The target is an acyl-homoserine-lactone synthase from Streptosporangiaceae.

Target sequence: MKASPGEKCTQRVVAGRAGELPAWLLDGMFRLRHEVFYERLRWDVRSAHGRERDRYDDCDPVYVIGYADGCEEITGCCRLLPTDGPYMLRDVFSETLRGGHAPCDPAVWELSRLAAGRTWSRGLAAGFGPLARALIWEAFRWVDRNGDTVIGVSSVAVERSVNAMGIATRRFGDGRATRVGNLLCSAYATSTRDFLENALPVPEGELVCGS

Starting minibinder sequence: MKKLTLNEFYELLSDLAVKFKDKYGNDKKKFMKTKEYKELLKDAIKQGYTKEEFLERTDTIFENMGAMP

Predicted complex (target, then binder):
Amino acid sequence: MKASPGEKCTQRVVAGRAGELPAWLLDGMFRLRHEVFYERLRWDVRSAHGRERDRYDDCDPVYVIGYADGCEEITGCCRLLPTDGPYMLRDVFSETLRGGHAPCDPAVWELSRLAAGRTWSRGLAAGFGPLARALIWEAFRWVDRNGDTVIGVSSVAVERSVNAMGIATRRFGDGRATRVGNLLCSAYATSTRDFLENALPVPEGELVCGS
Amino acid sequence: MKKLTLNEFYELLSDLAVKFKDKYGNDKKKFMKTKEYKELLKDAIKQGYTKEEFLERTDTIFENMGAMP
Repeated sequence: MKASPGEKCTQRVVAGRAGELPAWLLDGMFRLRHEVFYERLRWDVRSAHGRERDRYDDCDPVYVIGYADGCEEITGCCRLLPTDGPYMLRDVFSETLRGGHAPCDPAVWELSRLAAGRTWSRGLAAGFGPLARALIWEAFRWVDRNGDTVIGVSSVAVERSVNAMGIATRRFGDGRATRVGNLLCSAYATSTRDFLENALPVPEGELVCGS
Repeated sequence: MKKLTLNEFYELLSDLAVKFKDKYGNDKKKFMKTKEYKELLKDAIKQGYTKEEFLERTDTIFENMGAMP
């Protein structure tokens, strides 16, 4: 039974490679990425037939996907790639490394394609409301079981939102931000142990479906 | 006041906006009425930067909603 808009339901967060996840979750994620990166943010991304995909989706990434159990609405997503294979920070955003060395280490994982659905956009948040925090927690738990470090590139505002969760970020190179198009970006690393020990907890709980 | 690069102004803007959003939510219009925003904008204009640049950046911060490329 599908929940009506405004009804309470439970977010579920799952992590897995494409072959481990239901097709509707994967398809829903690619449609969410289209809505967020192509339509809303107008970033320079490749999108076709209402789905945003890039070549890194062909590198056997681990996807972390949130959905509302009662209505099968995708609430958010991100993508994890080990740094001993292809990843975006080194290949696409190397200027944000500021002369630092790009990791090449199976214990170090890049988090990319972090996107929030409409459910995340409701309510107060320091950029990361409880639903986004739950997704980020699952990503860090997954990497903690499979490595020790998460890296990524984001706007400085998103880095500040990560810091507001109680987490220090360590920028690469000279630690300065870099203009990438109309964004001011930074690349940074976070230890999974530091995250799990210090990040704001997320109570298991309700979300409001739809609207 | 101390001369800042445009990137340094944008870092200050980002810090103010995230602190505001943490306390008051995703209300761009209310943020732009704060003393802190107005003072930052005034300082940037005195150093030769434009209001339009800050409006675009502010829009981006409030529209991004935690996205990463």

All structures and binding effects here are computed rather than measured, so they may be mistaken.

What does S14G+D22S do to the starting design, our first baseline? In the binder's first helix, S14 rests against the target's V156 and A157, while D22 grazes its A125 and A126. The predicted effect is strongly negative, and the variant cannot be placed reliably on the target. Glycine removes a packing side chain and tends to loosen a helix, which may explain the loss, though D22S could share the blame.

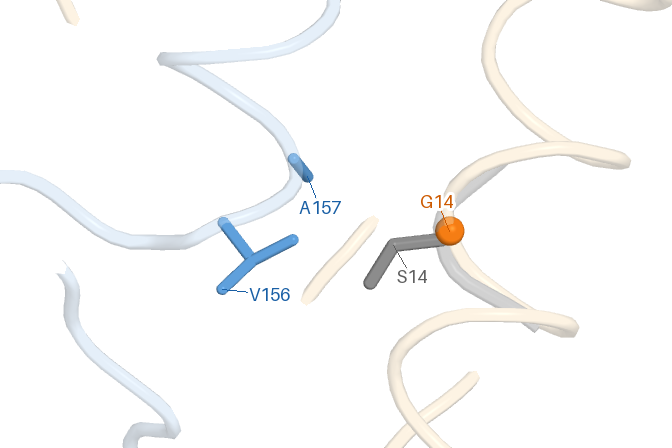
S14G overlaid on the baseline's pose, with the old side chain in gray, the new residue in orange and the target's V156 and A157 in blue. Each close-up shows one of several predicted models, with close polar atoms joined by dashes; the description keeps to bonds found in a majority of the models.

How does N7Y+Y24V compare? The binder's N7 lies against the target's L184, and Y24 only brushes the target's L124. Predicted affinity is about the same, so the baseline stays. Y7 keeps L184 and reaches the target's R179, V24 has no lasting contact, and the binder picks up the target's A126, G127 and N182 elsewhere while its V18 leaves A157. Added contacts do not necessarily improve a design.

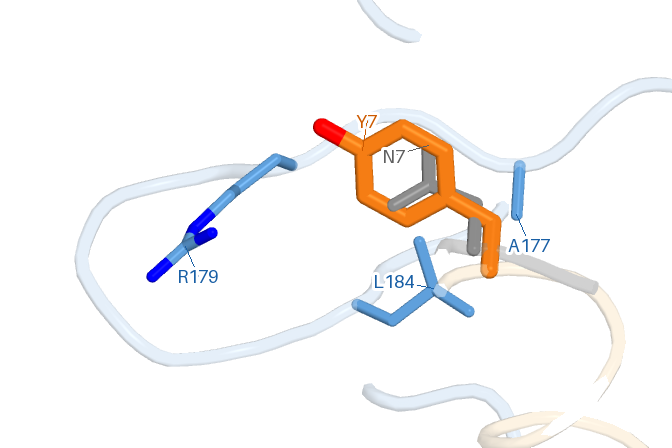
N7Y beside the target's A177, R179 and L184.

What if two glutamates lose their charge, in E11V+E63Q? The binder's E11 forms salt bridges with the target's R160 and R171 and leans on V156, while E63, in the fourth helix, skims the target's R40 and L41. This variant ranks far lower, with no dependable bound structure. Valine cannot pair with arginine, so the lost salt bridges are the likelier cause, although neither mutation is tested alone.

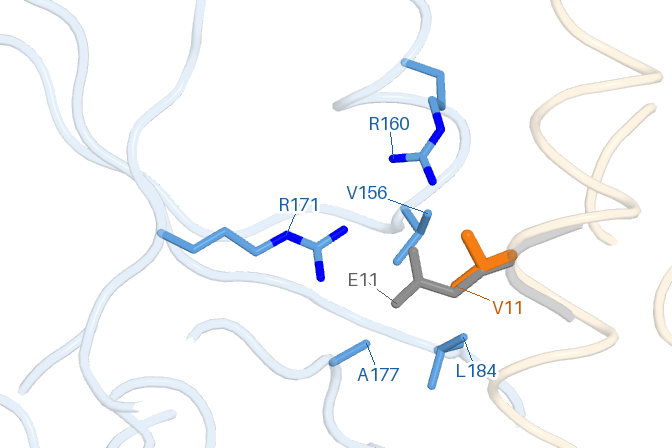
E11V overlaid on the baseline's pose, near the target's V156, R160 and R171.

And D22M by itself? The binder's aspartate makes only glancing contact with the target's A125 and A126. Predicted affinity rises sharply, and this variant becomes the baseline. M22 settles against the target's A126 and A164. Elsewhere, the binder's R57 gains a hydrogen bond to the target's N182 backbone, and Y10 eases off L184. Alanines offer a carboxylate no charged partner, so a flexible, nonpolar side chain probably suits this patch better.

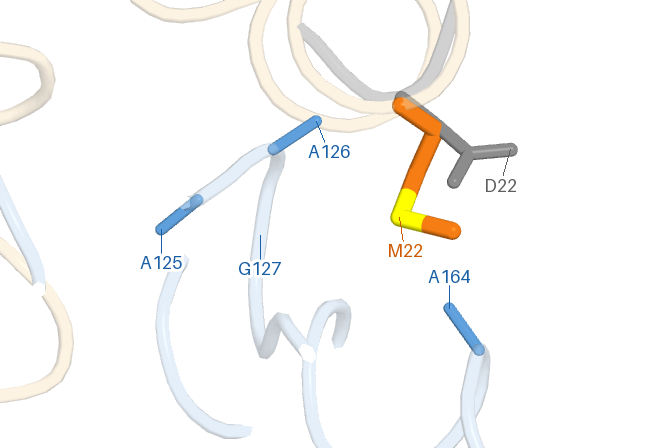
D22M with the target's A125, A126, G127 and A164.

Does T5S matter? T5 sits in a loop just before the binder's first helix and has no consistent contact with the target. The prediction is essentially unchanged, and the mutation is not kept. Serine makes no lasting contact either, so the missing methyl group seems to matter little.

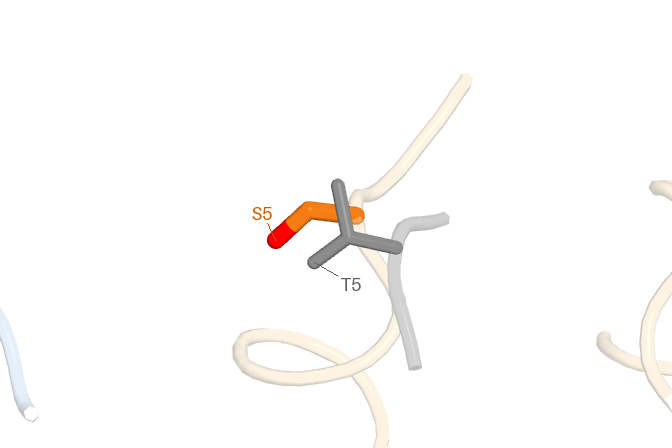
T5S in the binder, with no target residue close enough to draw.

What happens at the binder's tail with A67M+P69E? A67 lightly touches the target's V36, F37, L41, W43, L114 and V158. P69 nestles against the target's W43, F93 and V153, and its backbone hydrogen-bonds to that of R113. The variant comes out far behind in the prediction and has no trustworthy placement. Methionine may crowd a tight space, glutamate may bring a charge into nonpolar surroundings, or both.

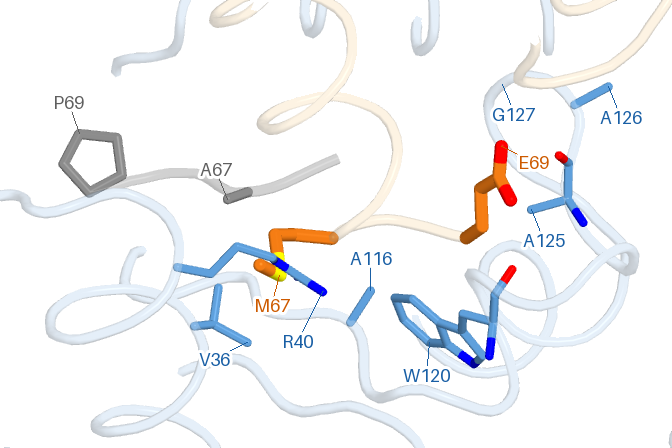
A67M+P69E overlaid on the baseline's pose, with target residues including V36, R40, A116 and W120.

What about smaller side chains, as in E63D+A67G? The binder's E63 sits at the edge of the target's R40 and L41, and A67 is loosely ringed by nonpolar target residues. Predicted affinity falls steeply. D63 keeps only a faint touch on L41, and G67 no longer reaches the target's V36, F37 or L41. The binder's S14, R57 and I61 also lose contacts with the target's V156, N182 and A157, respectively. Perhaps glycine makes the tail too flexible, but the shorter acid may contribute.

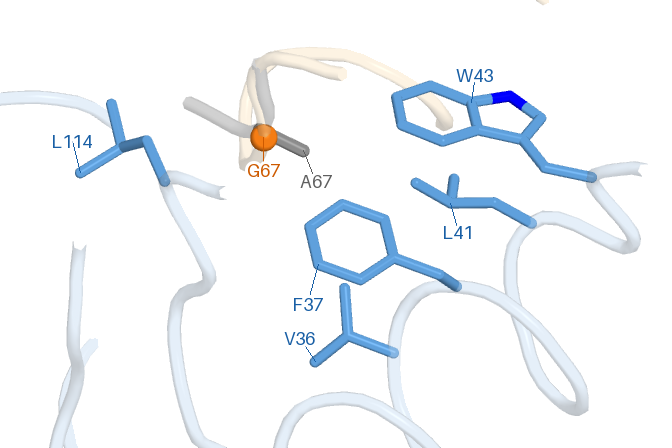
A67G among the target's V36, F37, L41, W43 and L114.

How does the tail respond to P69W? The binder's proline, again, lies against the target's W43, F93 and V153. The variant ranks about level with the baseline, and proline stays. W69 keeps W43, F93 and the backbone bond to R113, while trading V153 for the target's V180, L183 and C185. Nearby, the binder's N64 gains contacts as I61, M65 and M68 lose some. The site appears to have room for a large ring without rewarding it.

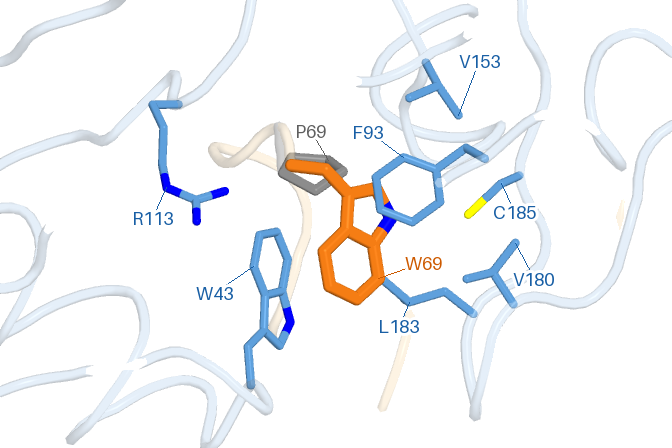
P69W with the target's W43, F93, R113, V153, V180, L183 and C185.

What would you expect from N7V+E11M? The binder's N7 touches the target's L184, and E11 pairs with the target's R160 and R171 beside V156. The predicted effect is large and negative, and no reliable complex emerges. Methionine has the length to cover V156 but no charge to offer the arginines. That reading agrees with the E11V variant, although N7V could also be costly.

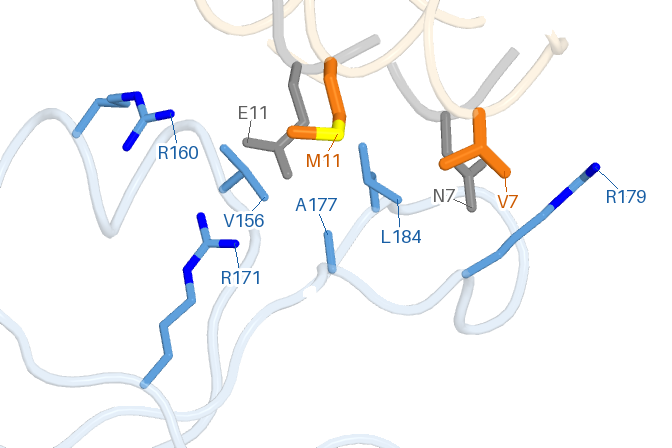
N7V+E11M near the target's V156, R160, R171, R179 and L184.

Where does Y10F+G66Y land? The binder's Y10 is in marginal contact with the target's R179 and L184, as is the tail's G66 with the target's L114, F128 and V158. Predicted affinity hardly moves, and neither mutation is carried forward. F10 still grazes L184, while Y66 spreads over the target's A116, S121, G127 and F128 and hydrogen-bonds to the G127 backbone. Other contacts come and go around the tail, but they do not explain why so much new packing brings no gain.

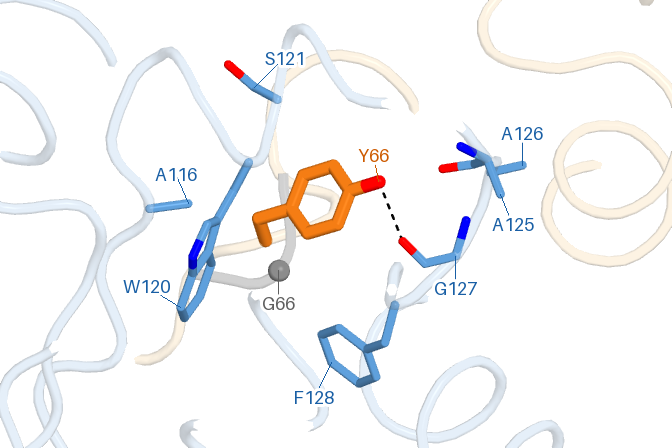
G66Y with target residues including A116, S121, G127 and F128.

What comes of removing an acid and a base together, in D15A+R57M? The binder's D15 forms a salt bridge with the target's R160. R57, in the fourth helix, hydrogen-bonds to the target's N182 backbone but sits near the positive charge of R179. The variant comes out ahead in the prediction and becomes the baseline. A15 and M57 only brush R160 and R179, respectively, while the binder's Y10 now lies against R179 and hydrogen-bonds to the target's backbone at N182 and L184. Some packing by the binder's E11, I61 and M65 is lost. Relief of the repulsion between arginines is a plausible reason for the gain, and alanine may steady the helix, but their shares cannot be separated.

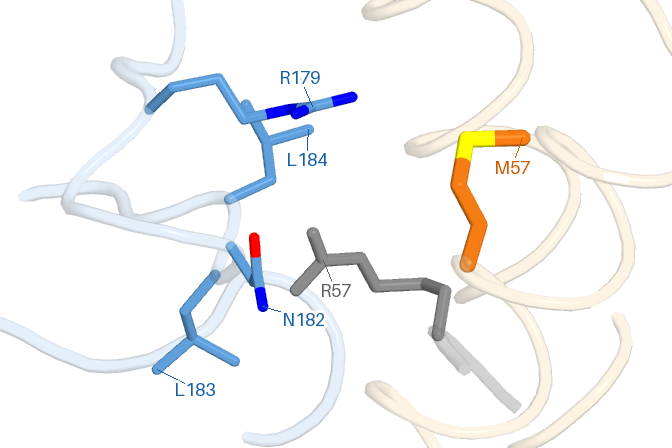
R57M beside the target's R179, N182, L183 and L184.

How about changing two lysines, with K21V+K29E? The binder's K21 skirts the target's L124, A125 and G127, and K29, in the second helix, has no regular partner on the target. The variant ranks far lower, and its position on the target is uncertain. Such sparse contacts do not account for the drop. Reversing the charge at position 29 might disturb the binder itself.

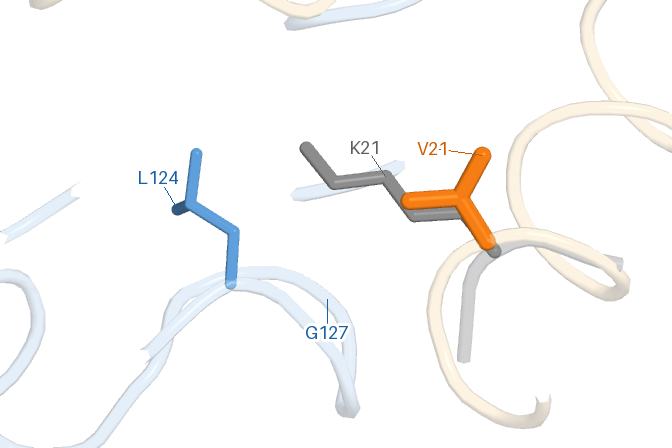
K21V overlaid on the baseline's pose, near the target's L124 and G127.

What does Y10H+A44L bring? The binder's Y10 rests on the target's R179 and L184 and bonds to the backbone of N182 and L184, whereas A44, in the binder's third helix, makes no sustained target contact. Predicted affinity falls a long way. H10 retains only the packing against L184, although the binder's E11 regains V156. The shorter histidine probably cannot reach tyrosine's partners, but leucine could also upset the binder's fold.

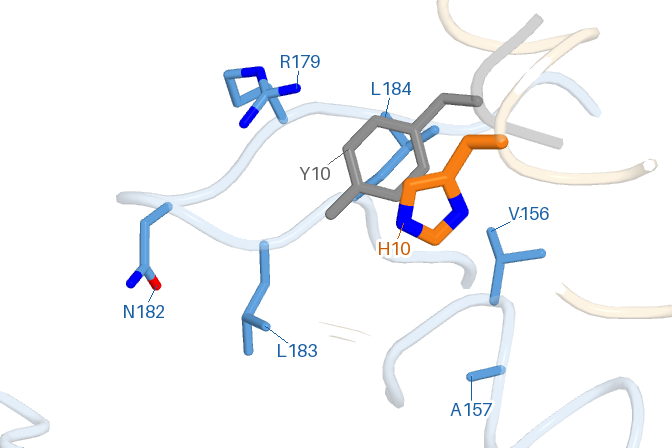
Y10H with target residues including R179, N182, L183 and L184.

What follows from E11G+I61G? The binder's E11 still holds its salt bridges to the target's R160 and R171, and I61, in the fourth helix, just reaches the target's A157. This variant comes out far behind in the prediction, without a credible bound arrangement. Losing the salt bridges is again a likely cause, possibly compounded by placing glycine in two helices.

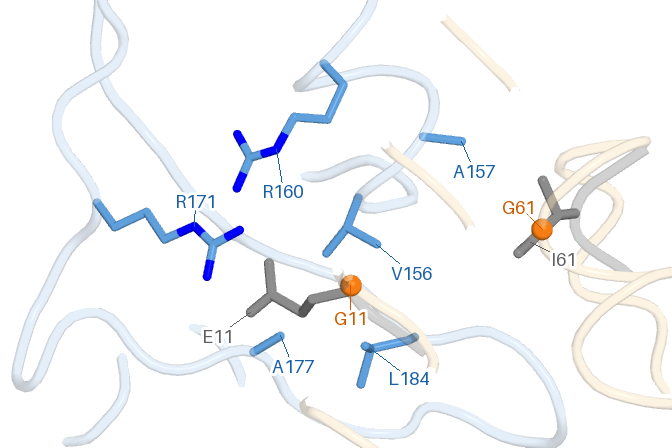
E11G+I61G overlaid on the baseline's pose, near the target's V156, A157, R160 and R171.

And how does L6Y+K21V fare? In the binder's first helix, L6 grazes the target's R179, and K21 lightly meets the target's L124, A125 and G127. The predicted effect is positive, and both mutations join the baseline. Y6 lies against R179, while V21 only skims A125 and A126. The binder's E11, V18 and N26 gain packing with the target's V156, S161 and A126, respectively. Its N7 and Y10 give up contacts with R179, and Y10 loses its bond to N182. An aromatic ring suits the flat face of arginine, which may explain the gain, though L6Y is not tested alone. Since K21V is tolerated here, the drop with K21V+K29E more likely comes from K29E or from that pairing.

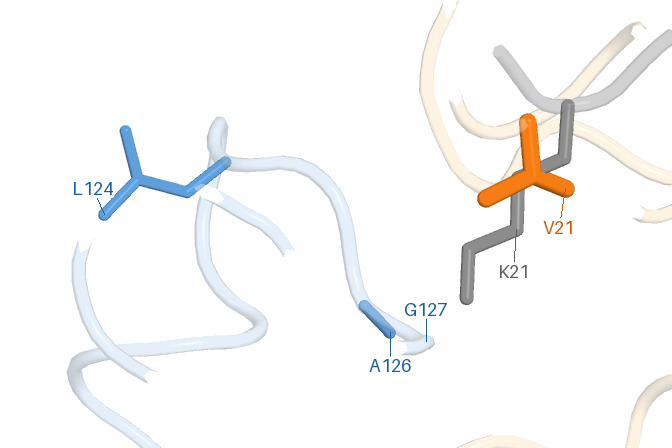
K21V with the target's L124, A126 and G127.

The best design overall carries L6Y+D15A+K21V+D22M+R57M. It ranks far higher than the start, and its interface is predicted with confidence.

Its sequence is: MKKLTYNEFYELLSALAVKFVMKYGNDKKKFMKTKEYKELLKDAIKQGYTKEEFLEMTDTIFENMGAMP

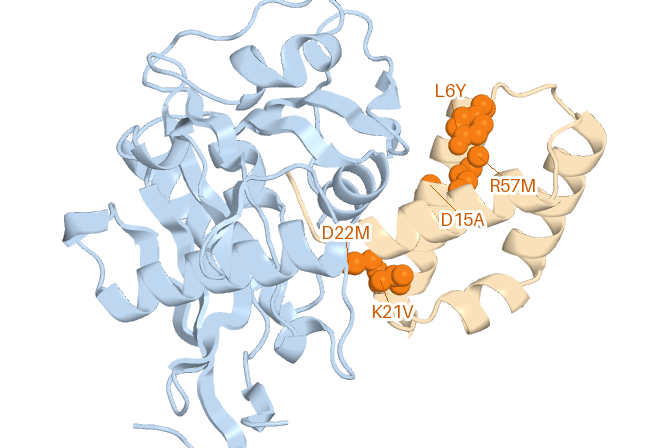
The whole final complex, with the target in pale blue, the binder in pale orange and the side chains that differ from the start as orange spheres.

So what does this target want from a binder? Along the binder's first helix, the predictions favor glutamate at position 11, which in the best design pairs with the target's R171 and rests on V156 and L184. Every variant replacing it ranks far lower, though each carries another mutation too. They favor keeping S14 and V18 against the target's helix around A157, and tyrosines at positions 6 and 10 against its strand residues R179 and L184, with phenylalanine at 10 tolerated in an earlier baseline. The clearest single preference is for nonpolar methionine over aspartate at position 22, beside the target's A164. Neutral residues at 15 and 57 are favored as a pair, even at the price of a salt bridge.

In the binder's tail, the favored designs keep M68 among the target's L111, L114 and V158 and a nonpolar ring at position 69 against the target's W43 and F93, with backbone hydrogen bonds to R113 and L114. Proline and tryptophan serve about equally at 69, and alanine is the safest choice at 67. With the caution that paired mutations share responsibility, the predictions argue against glycine in the contacting helices, histidine at position 10, an acid at 29 or 69, and a positive charge next to the target's R179.